Q: The target is the nitrogenase-stabilizing/protective protein NifW: MSFTNIQSKLAEFTAIEQVFEYFEVEFDSKFVEEYRLPLLKRFNGYLIMQKPEDWFAARRVLRNAYCKVQRGRLDPHTRSACRGCTSCIRR

The starting design is a 72-residue minibinder: QKLKKLKKKIMKEIEEKAKKYSKSEEAIWEFFEEIDDSLEEFDKEEKKGGGFLLISLFIYMLQVFTKFLEKN

The two are predicted to dock like this:
């Protein structure tokens, strides 16, 4: 499997939950639905930066994006007050 | 109707602005900030009718941005 094959697989999905199910990453359905846009932005940014070459690497990218959004919901993009989180967010 | 018009608008913004932000992989974050208002509007409209177009839009962005990075 390659990054190109991963991109093609992602294009088959019509809901973000399908992405989590495909990579077998645990998620809270309410959280994913509520934060769909931040999750997609973070995941796509990490995909561009890391270009995972296999299922396991792509799963790690997805899990990292999910965790980042959970911690980063105080992120300026969500217009919440941020207490030190901006120094931890990768630019 | 409205969602399809928003999708076309965002795809056009992606094509126009991707060149500006394709000098480094980290520029993707500034690119998202540039189109964030349009993305938020699209997301709100799509939640009314379903979520299938948002993912396709992000895959398109990924493809366009990656192509410009390879050219640079």
């Amino acid at each position: 499997m390659s990054f190109t094959n991963i991109q093609s697989k992602l294009a088959e999905f019509t809901a973000i939950e399908q992405v989590f199910e495909y990579f077998e990453v645990e998620f809270d359905s309410k959280f994913v639905e509520e934060y769909r846009l931040p999750l997609l932005k973070r995941f796509n940014g990490y995909l561009i930066m890391q270009k995972p070459e296999d299922w396991f690497a792509a799963r790690r990218v997805l899990r990292n994006a999910y965790c980042k959004v959970q911690r980063g919901r105080l992120d300026p993009h969500t217009r919440s007050a941020c207490r030190g989180c901006t120094s931890c967010i990768r630019r | 109707q409205k969602l399809k018009k928003l999708k076309k608008k965002i795809m056009k913004e992606i094509e126009e602005k991707a060149k500006k932000y394709s000098k480094s992989e980290e520029a993707i974050w500034e690119f998202f900030e540039e189109i964030d208002d349009s993305l938020e509007e699209f997301d709100k409209e799509e939640k009314k009718g379903g979520g299938f177009l948002l993912i396709s839009l992000f895959i398109y962005m990924l493809q366009v941005f990656t192509k410009f990075l390879e050219k640079n």

How does it sit on the target?

A: The structures and binding outcomes here are all computed, and none is confirmed by measurement. The binder's second and third helices cover the target's helical stretch from R36 to M49. Binder W29, F32 and F58 lie along it, while acidic side chains pair with target R36, K41 and K51. The third helix also reaches target residues between F3 and A15. Each trial starts from the best design so far, the parent.

Q: Is E25W with L39I and F58M a predicted upgrade over the starting design?

A: No, it's a large downgrade. In the parent, E25 forms a salt bridge with target K51, while L39 and F58 both rest on target L37 and K41. The variant has no reliable modelled placement, so the contacts cannot explain the loss.

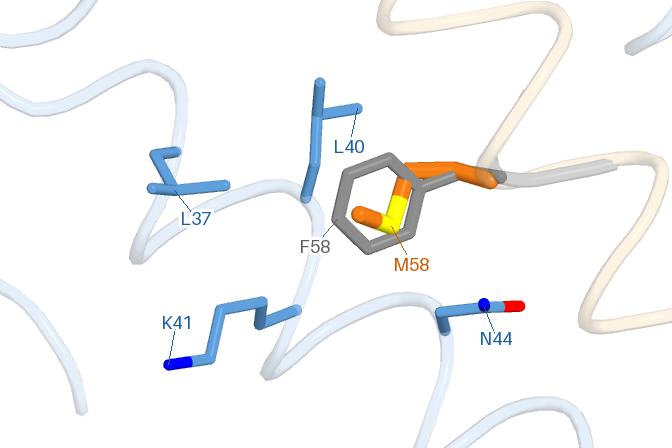
F58M beside target L37, L40, K41 and N44, with the old side chain gray, the new one orange and target residues blue. In every panel, a dashed line is a polar contact in that particular model; the discussion ignores those that don't recur across predictions.

Q: Is the binder expected to bind better or worse after I28V?

A: Neither, it should be similar, so the parent stays. Valine is one carbon smaller but still reaches target G45 and I48 from the second helix, suggesting that the extra carbon adds little.

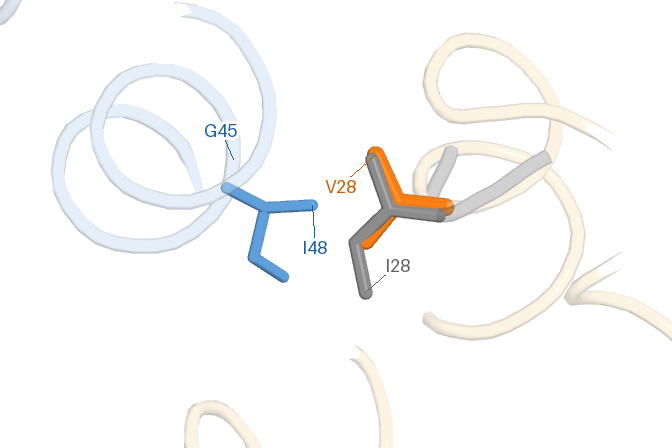
I28V beside target G45 and I48.

Q: Up, down or flat: where does I28T with L39F send predicted binding?

A: Down. Threonine puts a hydroxyl where binder I28 meets target G45 and I48, and phenylalanine adds bulk where L39 meets target L37 and K41. Either could be unwelcome, but the variant's placement is uncertain.

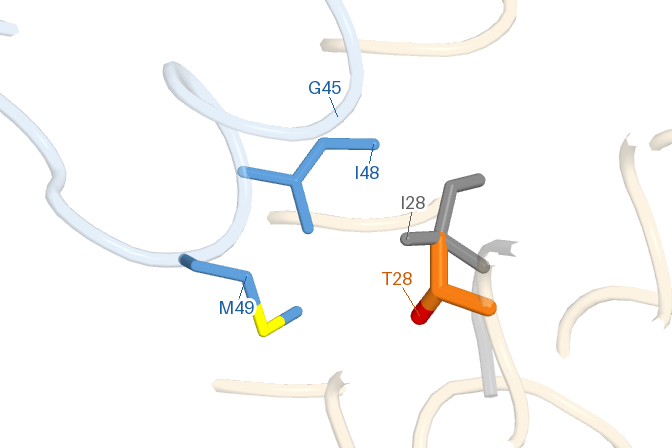
I28T beside target G45, I48 and M49.

Q: Is the prediction for E30Q, K47V and G51D better, worse or a tie?

A: Worse. In the binder's loop, D51 gains a salt bridge to target R36 and a hydrogen bond to the target's I16 backbone, but sits near the like charge of target E17. Binder V47 loses the lysine's contact with R36, E25 loses its salt bridge, and position 30 stays out of steady contact. Repulsion and lost contacts may outweigh the gains.

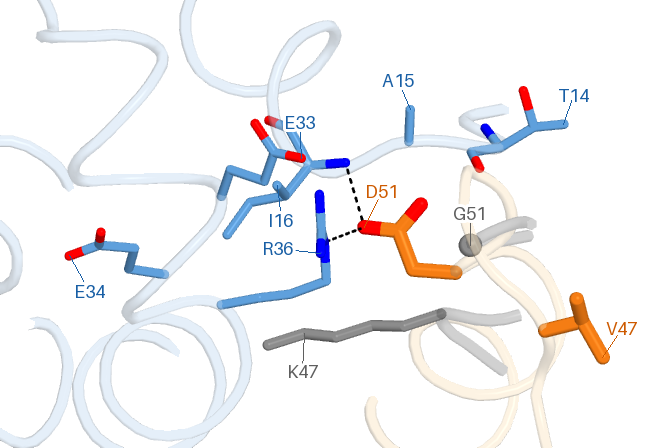
G51D and K47V with target T14, A15, I16, E33, E34 and R36.

Q: Would swapping the parent for the E26V, L39F variant improve predicted binding?

A: No, a setback, and there is no dependable structure to explain it. The parent's E26 only grazes target M49 and R91. Both trials containing L39F fare worse, which casts suspicion on the larger ring without isolating it.

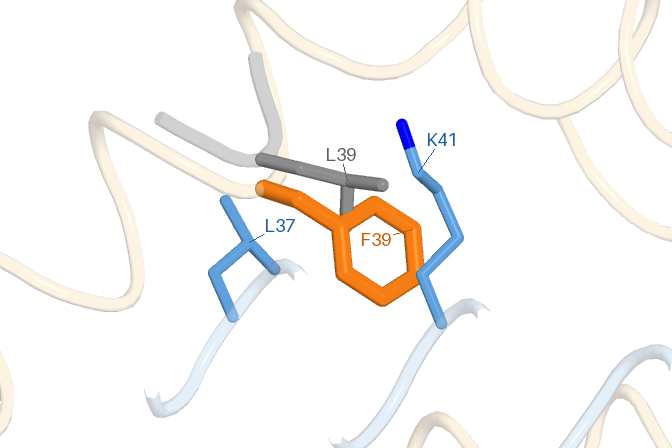
L39F beside target L37 and K41.

Q: Is E25P with S56K an upgrade in modelled binding?

A: Yes, a large upgrade, and it becomes the parent. At binder position 25, proline gives up the salt bridge to target K51 but lies against target I48 as well as M49, a nonpolar patch that plausibly suits its ring. On the third helix, S56 has no steady contact, whereas K56 hydrogen-bonds to the target backbone at A11 and F13. Binder K47 also gains a bond to the backbone of target E34. Neither change can claim the credit alone.

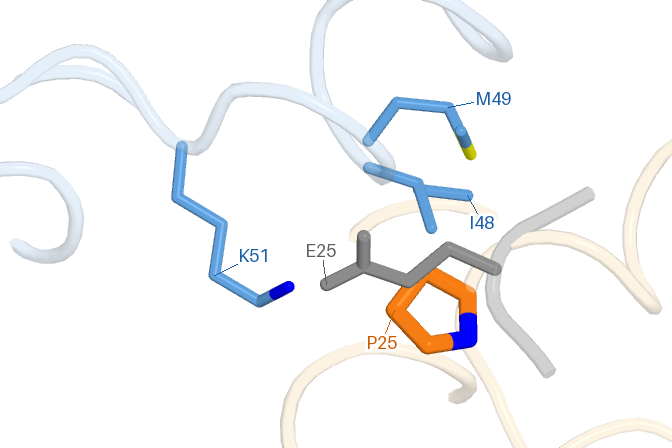
E25P beside target I48, M49 and K51.

Q: Is binding expected to be better or worse after D36L and E70K?

A: Much worse, apparently. Leucine cannot keep the salt bridge between binder D36 and target K41, while the parent's E70 has no steady target contact. The missing charge pair is the likelier cause, though the variant cannot be placed with confidence.

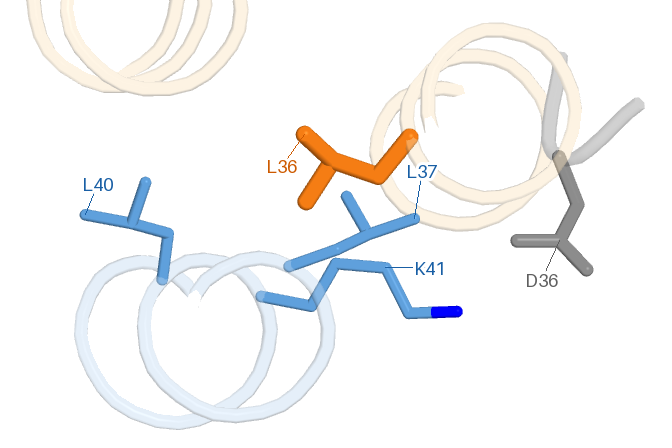
D36L, laid onto the earlier design's pose, beside target L37, L40 and K41.

Q: Does E46D move predicted binding up, down or leave it flat?

A: Up, by a lot, and the change is carried forward. Both acids form a salt bridge from the second helix to target R36. Elsewhere, binder F32 gains contact with target N44, while binder L39 loses target L37 and K47 loses its backbone bond. The shorter aspartate may hold the charge pair with less flexibility, but the contacts alone don't explain so large a gain.

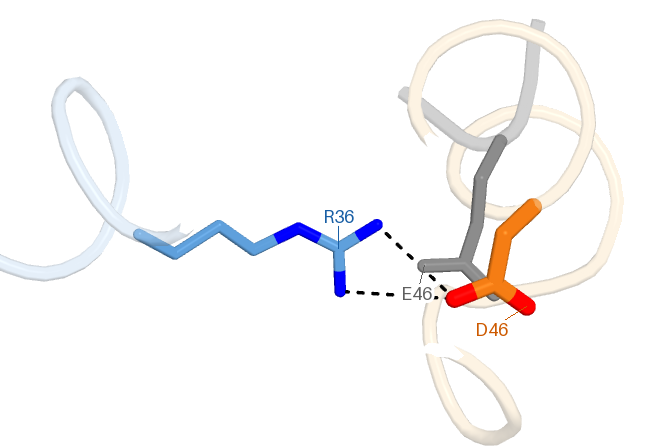
E46D beside target R36.

Q: How would you tag the prediction for W29E, F32H and I55T: better, worse or tie?

A: Worse, by a wide margin. Binder W29 spreads across target R42, G45 and Y46, whereas glutamate offers only a salt bridge to R42. H32 keeps target K41 but loses N44. T55 hydrogen-bonds to the backbone of target I16 but gives up target F13 and T14. Together, the new polar contacts seem a poor trade for the lost packing.

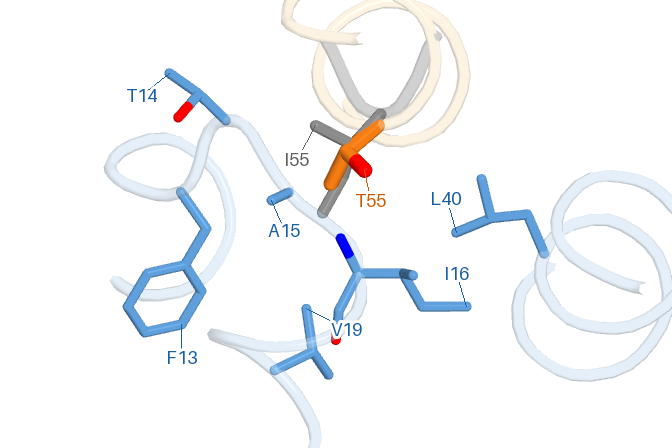
I55T among target F13, T14, A15, I16, V19 and L40.

Q: Would replacing the parent with the E40F, I55Q variant be a predicted improvement?

A: No, a major setback. Binder E40 only brushes target L37, while I55 nestles against the target's loop from F13 to A15. Polar glutamine may suit that spot poorly, but without a trustworthy placement this remains a guess.

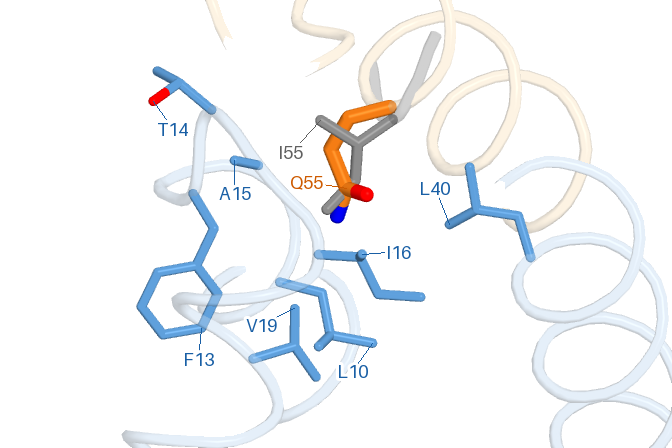
I55Q beside target F13 to I16, with L10, V19 and L40.

Q: Is E26D with F58Y a computed upgrade for binding?

A: No, it's a downgrade. D26 still touches target M49, and Y58 keeps the phenylalanine's contacts with target L37, L40, K41 and N44. Binder I55 even gains target L40, so the contacts don't account for the result.

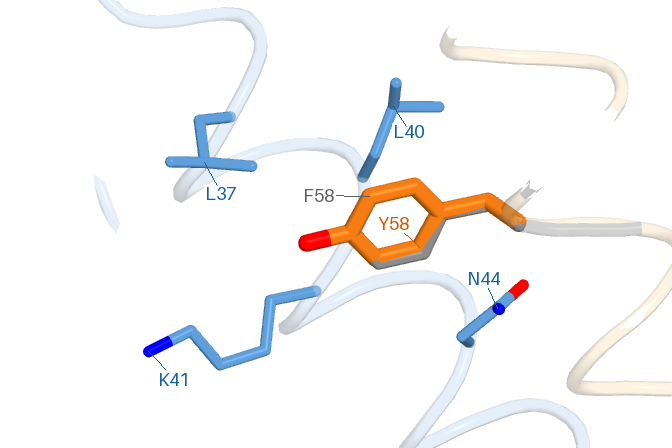
F58Y beside target L37, L40, K41 and N44.

Q: Should we expect better or worse binding after K5R, F58M and I59T?

A: Better, and this is the new parent. M58 keeps target L40, K41 and a backbone hydrogen bond to target N44, but no longer packs against L37 or N44. Binder L39 regains target L37 and I55 reaches target L40, while F32 loses target N44 and K56 loses its bond to target F13. Flexible methionine may let its neighbours settle. T59 retains target L10 and A11, and position 5 makes no steady contact. F58M also appears in the unfavorable first trial, so it cannot be credited alone.

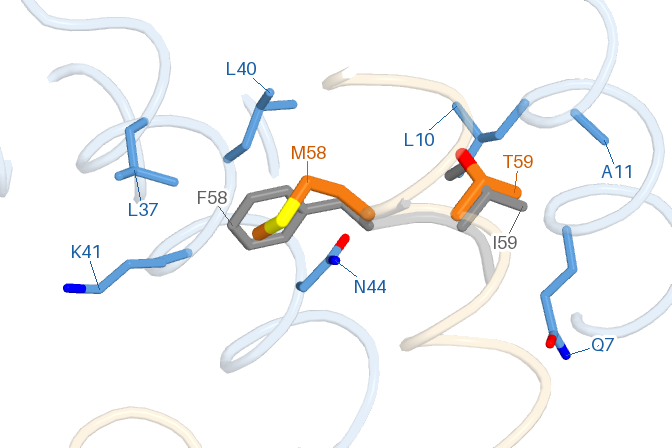
F58M and I59T with target Q7, L10, A11, L37, L40, K41 and N44.

Q: Up, down or flat for predicted binding with W29E and F65I?

A: Sharply down. I65 still meets target I48, but E29 merely skims target R42 and loses the tryptophan's cover of G45 and Y46. Nearby, binder P25, E26 and I28 each lose a contact, despite gains elsewhere. Both variants with W29E fall heavily, suggesting that the broad ring anchors this end of the second helix.

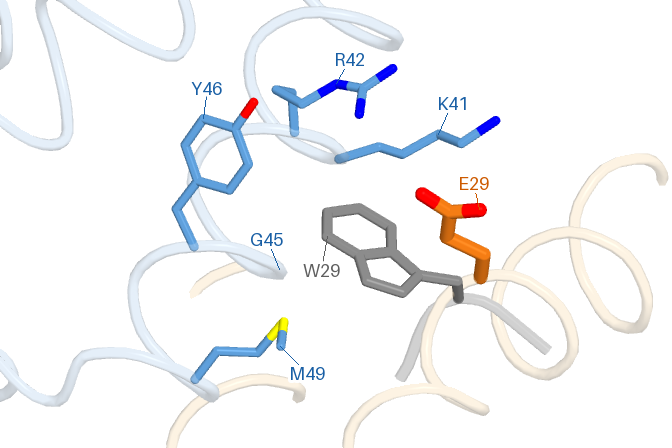
W29E beside target K41, R42, G45, Y46 and M49.

Q: Better, worse or tie: what is computed for T66Q with L69M?

A: Far worse. These third-helix positions go from glancing contact to fuller packing, Q66 against target F3 and M69 against target I48 and K51. However, binder P25 loses target I48 and E26 loses target M49. The longer side chains may gain their contacts at the second helix's expense.

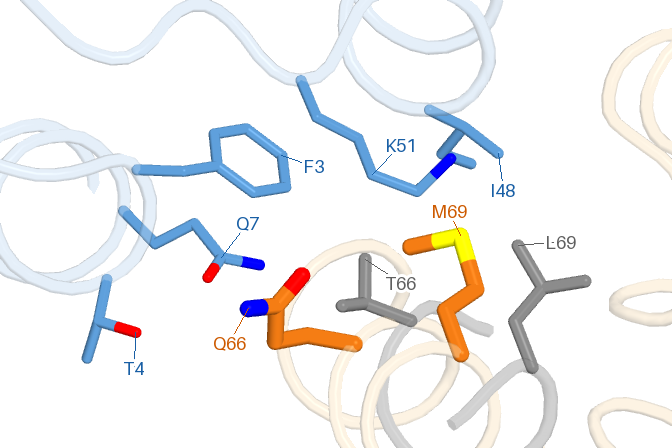
T66Q and L69M with target F3, T4, Q7, I48 and K51.

Q: Would trading the parent for E26F, I55A and L69E improve expected binding?

A: No, a large setback. F26 keeps the contact with target M49, and E69 gains a salt bridge to target K51. But A55 hardly reaches target F13, T14, A15 and L40, all of which isoleucine covers. The space left behind is a plausible cause, consistent with the other trials that replace I55.

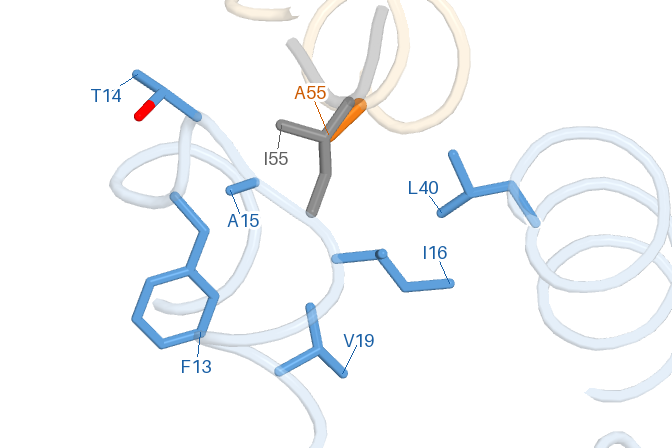
I55A among target F13, T14, A15, I16, V19 and L40.

Q: Is the K56M, L62S, Q63L variant a predicted upgrade?

A: No, it's a downgrade. M56 touches target T14 but lacks the lysine's bond to the backbone of target A11. S62 hydrogen-bonds to target N44 while abandoning target Q7, L47 and I48, and binder M58 loses its own bond to N44. L63 stays against target Q7. The lost bonds and nonpolar cover probably exceed what is gained.

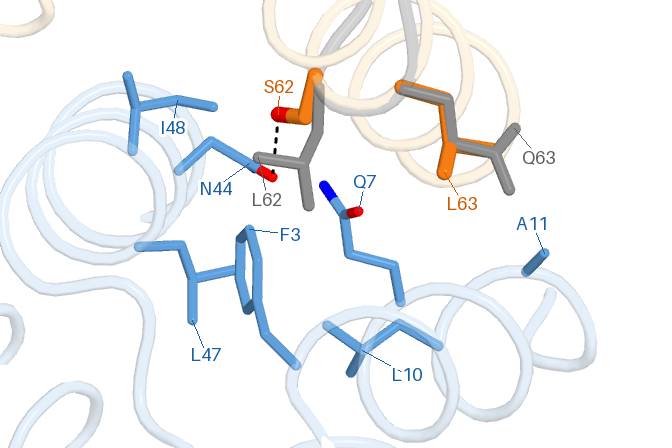
L62S and Q63L with target F3, Q7, L10, A11, N44, L47 and I48.

Q: Which design comes out best overall?

A: The one carrying K5R, E25P, E46D, S56K, F58M and I59T, which has a confidently modelled interface and is predicted to bind far better than the start: QKLKRLKKKIMKEIEEKAKKYSKSPEAIWEFFEEIDDSLEEFDKEDKKGGGFLLIKLMTYMLQVFTKFLEKN

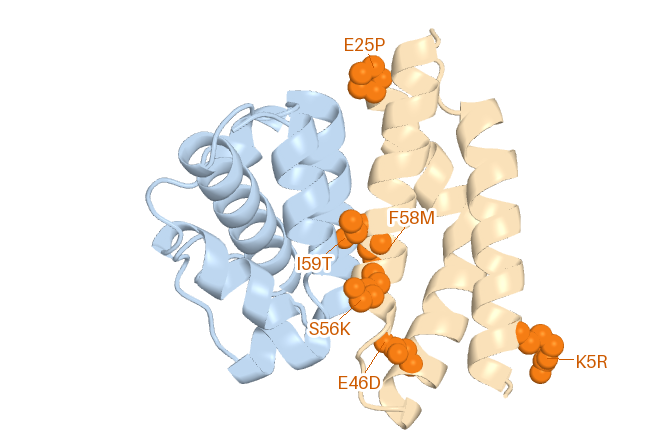
The whole final complex, with the target pale blue, the binder pale orange and side chains that differ from the start as orange spheres.

Q: What does this target want from a binder?

A: The predictions favor nonpolar packing bordered by well-placed charges, though most positions are judged from combined changes. The packing comes from a broad aromatic at binder 29 over target R42, G45 and Y46, isoleucine at 55 against the target's loop, and leucine at 62 on target L47 and I48. Isoleucine or valine serves at 28. Acids at binder 36, 43 and 46 meet target K41 and R36, and aspartate at 46 is the only gain traced to a single change. Binder P25 with K56 is favored as a pair, as are M58 and T59 alongside R5.

The predictions disfavor variants with small or polar replacements at binder 29, 55 or 62, phenylalanine at 39, leucine in place of the acid at 36, or longer side chains at 66 and 69 together. A new salt bridge or hydrogen bond does not appear to make up for lost packing at the main anchors.